Substitutions in a nanobody against a Lentibacter algarum SH3 domain-containing protein

The surface this nanobody covers is a patch of short strands and adjoining loops on an SH3 domain-containing protein from Lentibacter algarum. It is largely nonpolar, with leucine, isoleucine, proline and methionine side chains set among a few polar and acidic ones.

The target sequence, which may be one domain of the protein, is: MRGTILPVTLILMLASSCGKLTTEHTSVVGTGPDELLKLRAGPGLGYRVTLGLPEGTMLNRLDCVTEIGWCRVSLEAAPQITGFVSADYLSAH

The starting nanobody, 115 residues long, is: QLQLVESGGGLVQAGGSMRLSCAASRNIIFYIMGWHRQAPGKQRELVAKILFSYTNYADSVKGRFTISRDNTKNTVYLQMNSLKVEDTAVYYCAAKAIFSRRIYWGQGTQVTVSS

Backbone model:
């Protein structure tokens, strides 16, 4: 009897980059009604503030540097407007 | 609730200039403010929009029209130069907050360009 190799359909290895390999929606949270989240030219408090964003501002999260807690974002309403914000003020979802 | 009131429309000869104003009932800093127009028998089209210092224009008006805002007066302007007959339309002010998907519209103001 000869052995049959199984035709592994490799179906499996969809390490499945389930659509989150790209931009994710997020929003500004936790600033309260009287504060604005600072959008900055770079990932840190030493970088120039370019805009203030009110709570609820809808953003695209482009990428994050988890070791320093900063994310590059764009405004959903105007995606050409990009910058860096503290990840502490982005919604988990 | 955001209310928008346009003014400044009217009759102008081709080649002339006109400025439209849109007064908002509240602070507009965090709003995309825009001008749209609708000519008879046509669909409403974007003319210009502004958010902070960023502006965009329809190709048909680039170089002739300028959108601007005065946040202290909660007012947006459309300066229209070198007007053409095809610029004849009802012009609408629109506002959309960066924290909402809702769009607010003004009542519109007629601009008529005669040859």
């Amino acid at each position: 009897m000869r052995g049959t190799i199984l035709p592994v359909t490799l179906i499996l290895m969809l390490a499945s980059s389930c659509g989150k390999l790209t931009t994710e929606h997020t929003s500004v949270v936790g600033t309260g009604p009287d504060e604005l989240l600072k959008l900055r030219a770079g990932p840190g408090l030493g970088y120039r503030v370019t805009l203030g964003l009110p709570e609820g501002t809808m953003l695209n999260r482009l990428d994050c540097v988890t070791e320093i807690g900063w994310c590059r974002v764009s405004l959903e309403a105007a995606p050409q407007i990009t910058g860096f914000v503290s990840a502490d003020y982005l919604s988990a979802h | 609730q955001l209310q928008l009131v346009e003014s400044g429309g009217g009759l102008v000869q081709a080649g002339g200039s006109m400025r439209l104003s849109c007064a908002a009932s509240r602070n507009i800093i965090f709003y995309i403010m825009g001008w749209h127009r609708q000519a008879p028998g046509k669909q409403r089209e974007l003319v210009a929009k502004i958010l902070f210092s960023y502006t965009n224009y329809a190709d048909s008006v680039k170089g002739r029209f300028t959108i601007s805002r005065d946040n202290t007066k909660n007012t947006v302007y459309l300066q229209m130069n070198s007007l053409k007959v095809e610029d004849t339309a009802v012009y609408y002010c629109a506002a959309k907050a960066i924290f909402s998907r809702r769009i607010y519209w003004g009542q519109g103001t007629q601009v008529t360009v005669s040859s």

Residues are numbered sequentially along each chain, without an antibody numbering scheme. Every structure and outcome here is computed, and no affinity has been measured.

In the starting model, the binder's CDR1 lays Phe30 against target Leu36 and Pro54, and Ile32 against target Ala77. In CDR2, binder Leu51 and Tyr54 meet target Ile81, while Phe52 rests on the target's own Leu51. CDR3 covers the target from Pro54 to Met58 with Ile98, Phe99 and Arg101. Each trial is made from, and compared with, the best design so far, the incumbent.

In silico, trial 1, Ile32 to Phe, should lower affinity for the target. The CDR1 isoleucine sits against target Ala77, whereas the variant cannot be placed with confidence. An aromatic ring may be too bulky for this spot.

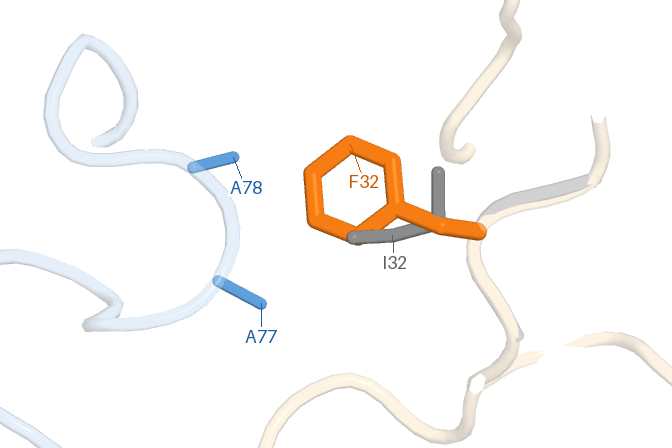
Ile32 to Phe, overlaid on the earlier pose, with the old side chain gray, the new one orange, and target Ala77 and Ala78 blue. These views use one predicted model apiece and draw its polar contacts as dashes; only those that persist from model to model count as bonds in the text.

All told, the Arg101 to Gly variant of trial 2 is predicted to bind more weakly. This CDR3 arginine lies along target Met58 and forms a salt bridge with target Glu76. The variant has no reliable pose, but glycine lacks a side chain and presumably forfeits both interactions.

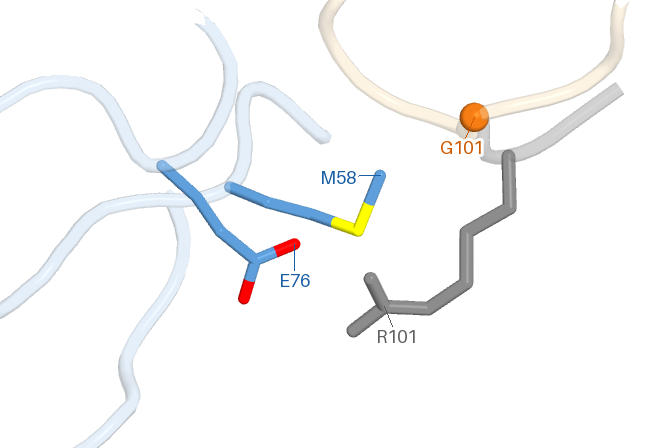
Arg101 to Gly, overlaid on the earlier pose, with target Met58 and Glu76.

If the binder takes on Phe30 to Leu, as in trial 3, its predicted engagement with the target is impaired. The CDR1 ring spans target Leu36 and Pro54, and a smaller side chain probably cannot cover both, though the variant's placement is uncertain.

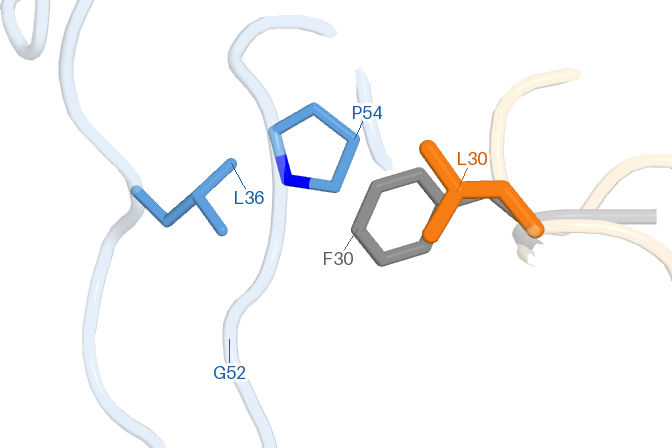
Phe30 to Leu, with target Leu36, Gly52 and Pro54.

Trial 4, Arg101 to Tyr, comes out with essentially no change in computed affinity. Tyrosine keeps the contact with target Met58 and replaces the salt bridge to Glu76 with packing and a hydrogen bond. A neutral donor can apparently stand in for the charge, but the starting design remains the incumbent.

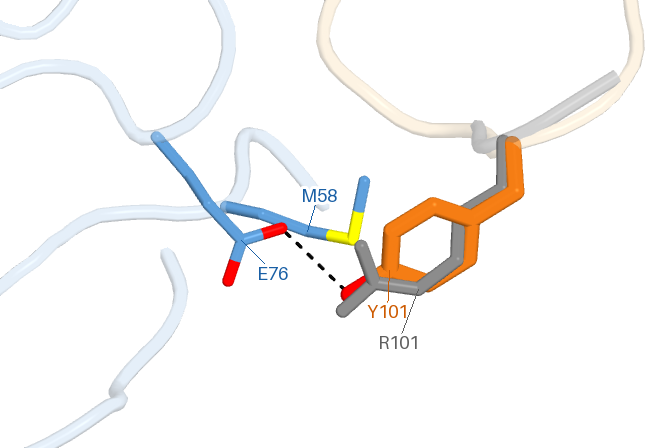
Arg101 to Tyr, with target Met58 and Glu76.

Trial 5 pairs binder Leu51 to Tyr with Ser100 to Tyr, which in silico should lower affinity. Beforehand, the CDR2 leucine contacts target Ile81 and the CDR3 serine only grazes target Met58. No dependable pose emerges for the variant. Either ring could crowd the interface, and their effects cannot be separated.

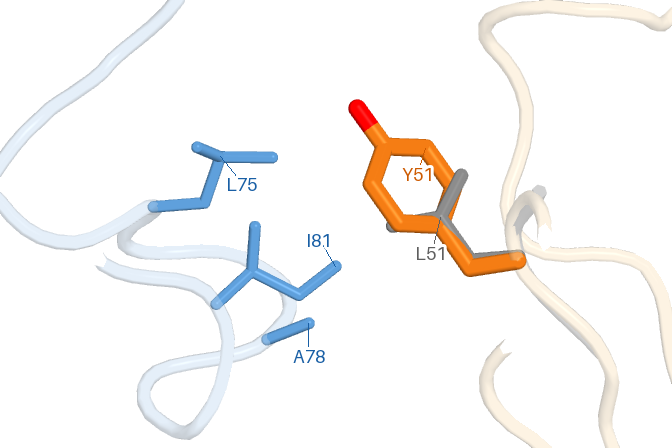
Binder Leu51 to Tyr, overlaid on the earlier pose, with target Leu75, Ala78 and Ile81.

The Phe99 to Trp variant of trial 6 is predicted to bind much more strongly. Both CDR3 rings lie on target Pro54 and Gly56, so the partners stay the same. Proline offers a nonpolar face and glycine leaves the backbone exposed, and the broader indole plausibly covers that shallow surface more fully. This variant becomes the incumbent.

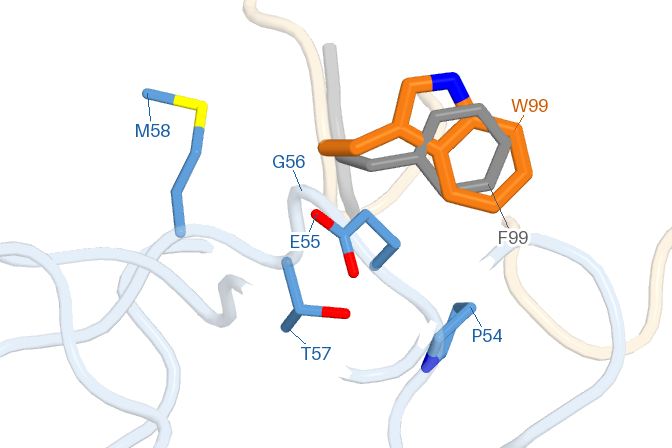
Phe99 to Trp, with the target stretch from Pro54 to Met58.

If the binder takes on Trp99 to Met and Arg101 to Phe, in trial 7, its engagement is expected to be severely impaired. The pair removes both the ring over target Pro54 and Gly56 and the charge facing target Glu76. Both losses may matter, but there is no trustworthy model of the new contacts.

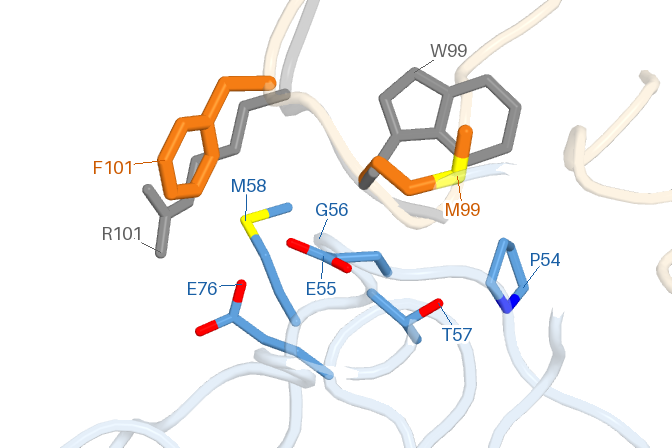
Trp99 to Met and Arg101 to Phe, with target Pro54, Gly56, Met58 and Glu76.

Trial 8, Phe30 to Gln with binder Leu51 to Phe, gives a large loss in computed affinity. A polar amide replaces the ring on target Leu36 and Pro54, and a bulkier side chain replaces the leucine on target Ile81. Either could be responsible, and the variant's pose is too uncertain to say more.

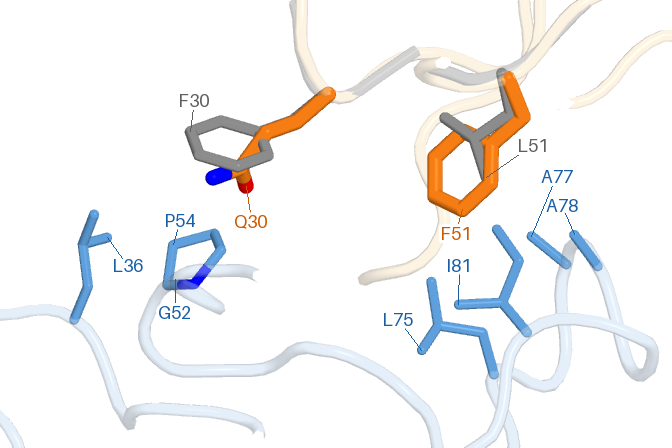
Phe30 to Gln and binder Leu51 to Phe, overlaid on the earlier pose, with target Leu36, Pro54 and Ile81.

In silico, Ile32 to Leu with Ile103 to Thr, trial 9, should raise affinity. In the incumbent, Ile32 only brushes target Ala77, as does the leucine that replaces it. Position 103 in CDR3 makes no lasting target contact with either side chain, and elsewhere binder Phe52 loses a contact with target Ile81. The contacts do not explain the gain, and neither substitution can be credited alone. Both are carried forward.

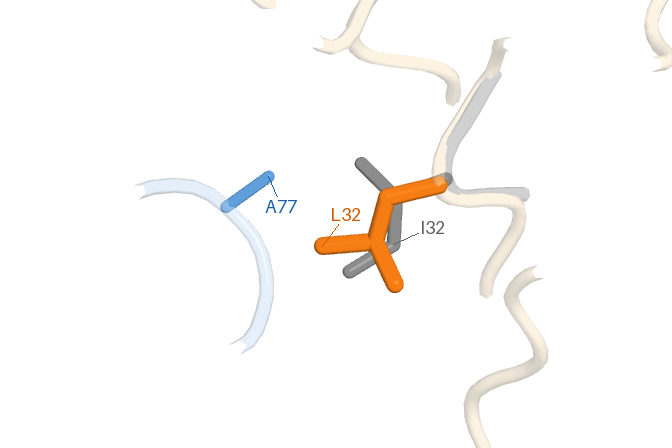
Ile32 to Leu, with target Ala77.

All told, the trial 10 variant, Tyr54 to Leu with Ile98 to Arg, is predicted to bind far more weakly. Binder Tyr54 leans on target Ile81, while Ile98 sits against target Pro54 and Thr57 and shares a backbone hydrogen bond with Met58. The variant finds no convincing pose. Burying a charge at 98 could be costly, as could losing the ring at 54.

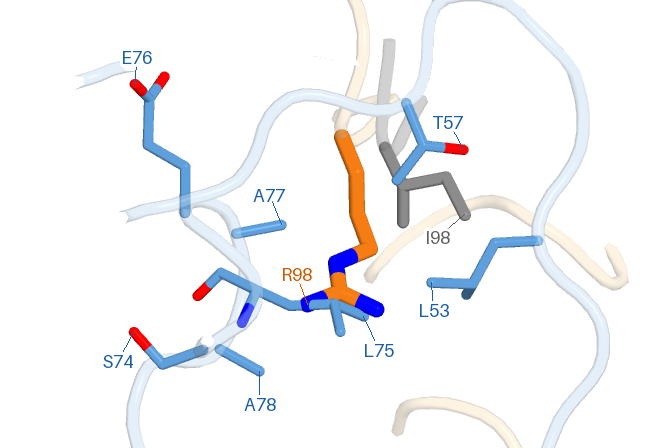
Ile98 to Arg, overlaid on the earlier pose, with target Leu53, Thr57, Leu75 and Ala77.

With Phe30 to Leu and Phe52 to Leu, in trial 11, the binder's modelled engagement is greatly impaired. Leu30 holds target Pro54 but no longer reaches Leu36, which fits the reading of trial 3. Leu52 still meets target Leu51. Other contacts shift too: binder Leu51 picks up target Ala78, and Ile98 trades target Pro54 for Leu75. The new contacts evidently do not make up for the two rings.

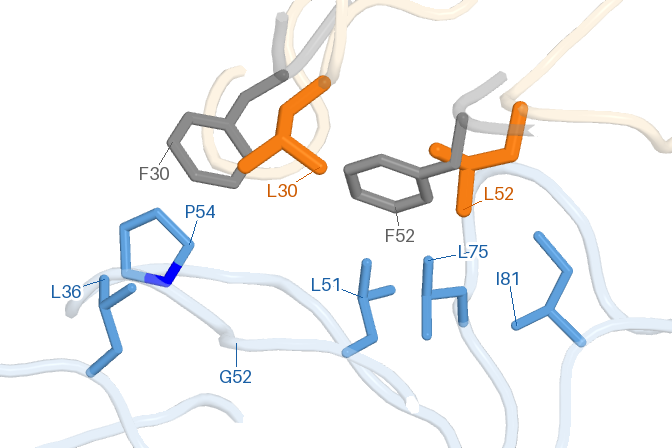
Phe30 to Leu and Phe52 to Leu, with target Leu36, Leu51, Pro54 and Ile81.

Trial 12, Arg101 to Phe alone, registers a loss in predicted affinity. The ring keeps the contact with target Met58 but has no polar group to offer Glu76. Since tyrosine is tolerated on the starting design while glycine and phenylalanine each cost something, a polar link to that glutamate seems to be what counts.

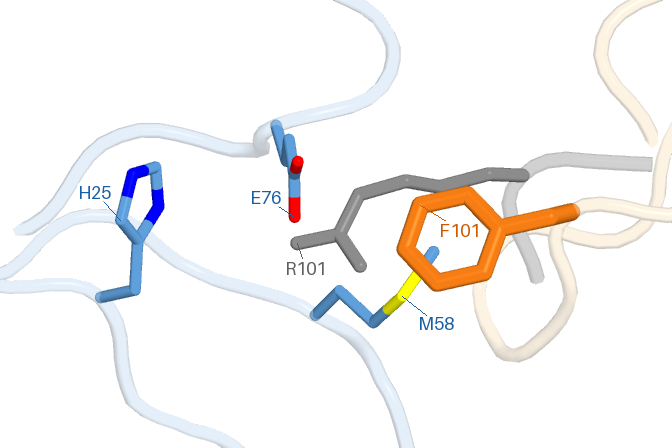
Arg101 to Phe, with target His25, Met58 and Glu76.

Trial 13 combines Tyr54 to Asn with Arg101 to Trp, which in silico should lower affinity sharply. Asn54 stays on target Ile81 and adds packing and a hydrogen bond with Gln80. Trp101 retains target Met58 but loses Glu76. The missing salt bridge probably contributes, though the smaller side chain at 54 may share the cost.

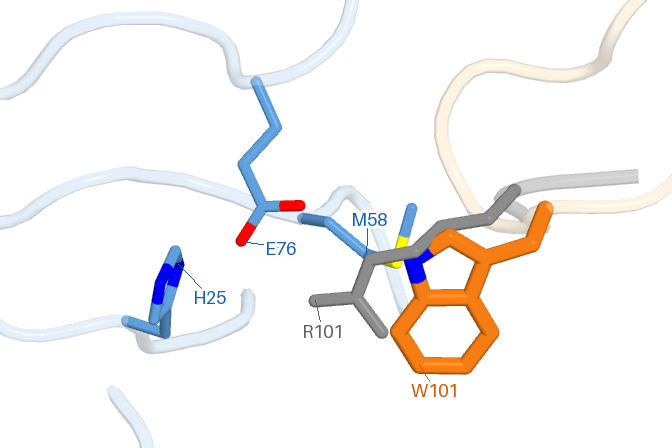
Arg101 to Trp, with target His25, Met58 and Glu76.

The Met33 to Val variant of trial 14 is predicted to bind about as well as the incumbent. Neither side chain at this CDR1 position is in regular contact with the target, which fits the neutral result. The methionine stays.

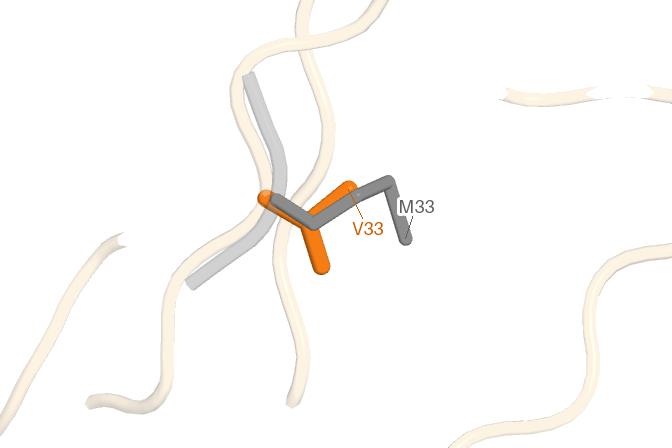
Met33 to Val, with no target residue near enough to draw.

If the binder takes on Phe52 to Leu alone, in trial 15, its engagement is expected to be badly impaired. Leucine still touches target Leu51, and binder Tyr54 even gains packing and a hydrogen bond with target Gln80. The contacts alone do not account for the drop. Perhaps the ring fills this nonpolar area more completely than leucine can.

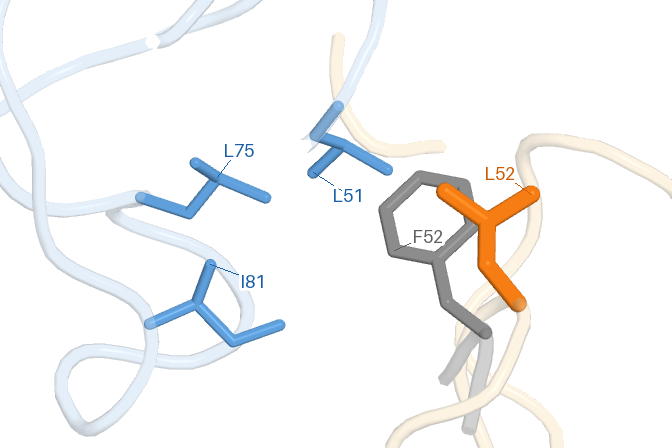
Phe52 to Leu, with target Leu51, Leu75 and Ile81.

Trial 16, Ile98 to Leu, shows no real change in computed affinity. The side chain keeps target Thr57 and exchanges Pro54 for Leu75, while the backbone hydrogen bond to target Met58 survives. One nonpolar contact seems to replace another, and the incumbent keeps its isoleucine.

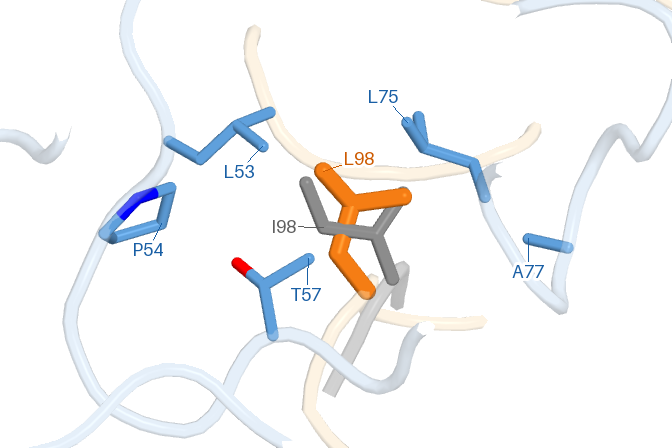
Ile98 to Leu, with target Pro54, Thr57 and Leu75.

In silico, trial 17, Ser53 to Asp, should raise affinity. Neither residue makes a persistent contact with the target, so the contacts offer no explanation. Sitting between binder Phe52 and Tyr54, the aspartate might steady the CDR2 turn, but that is conjecture. The substitution joins the incumbent.

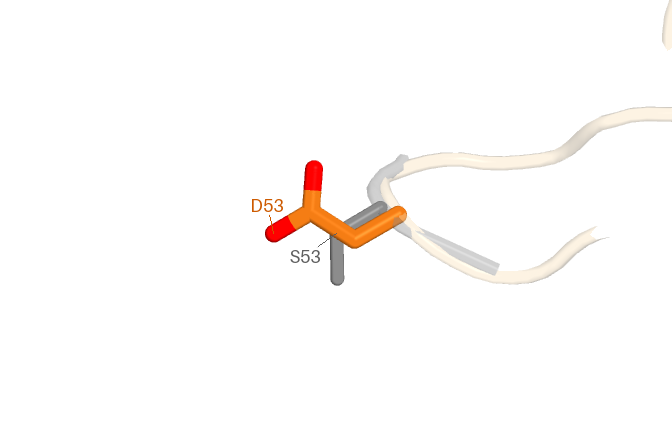
Ser53 to Asp, with no target residue near enough to draw.

Trial 18 repeats Phe52 to Leu, now beside Asp53, and the variant is predicted to bind much more weakly. Leucine again keeps the contact with target Leu51, but this time binder Phe30 loses target Leu36. The knock-on changes differ from those of trial 15 while the penalty recurs, which points to the ring itself.

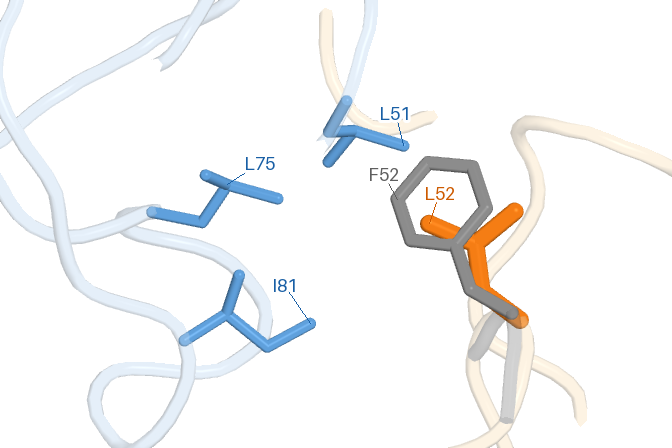
Phe52 to Leu, shown beside target Leu51, Leu75 and Ile81.

The best design overall carries Ile32 to Leu, Ser53 to Asp, Phe99 to Trp and Ile103 to Thr. It ranks far above the start in these predictions, and its interface is modelled with confidence.

Its sequence is: QLQLVESGGGLVQAGGSMRLSCAASRNIIFYLMGWHRQAPGKQRELVAKILFDYTNYADSVKGRFTISRDNTKNTVYLQMNSLKVEDTAVYYCAAKAIWSRRTYWGQGTQVTVSS

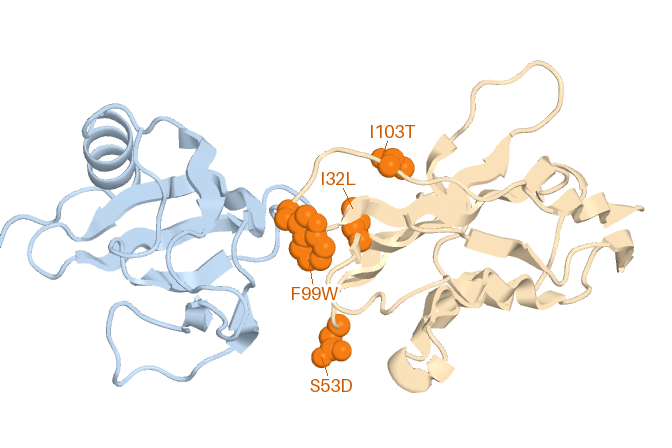
The whole final complex, with the target pale blue, the binder pale orange and the side chains that differ from the start as orange spheres.

What the predictions favor against this target is broad aromatic cover of its nonpolar surface: Phe30 across target Leu36 and Pro54, Phe52 on target Leu51, and tryptophan in preference to phenylalanine at 99, over target Pro54 and Gly56. At binder position 98, isoleucine and leucine both serve, with the backbone hydrogen bonded to target Met58. Position 101 does best with a side chain that lies on that methionine and also makes a polar bond to target Glu76, as arginine and tyrosine do. Binder Leu51 and Tyr54, both on target Ile81, are sensible to keep, although they are only ever changed alongside other residues. Outside the main contacts, the predictions also favor Asp53 and the pairing of Leu32 with Thr103. They argue against shrinking the ring at 30 or 52 to leucine, even when a contact survives, and against leaving target Glu76 without a polar partner.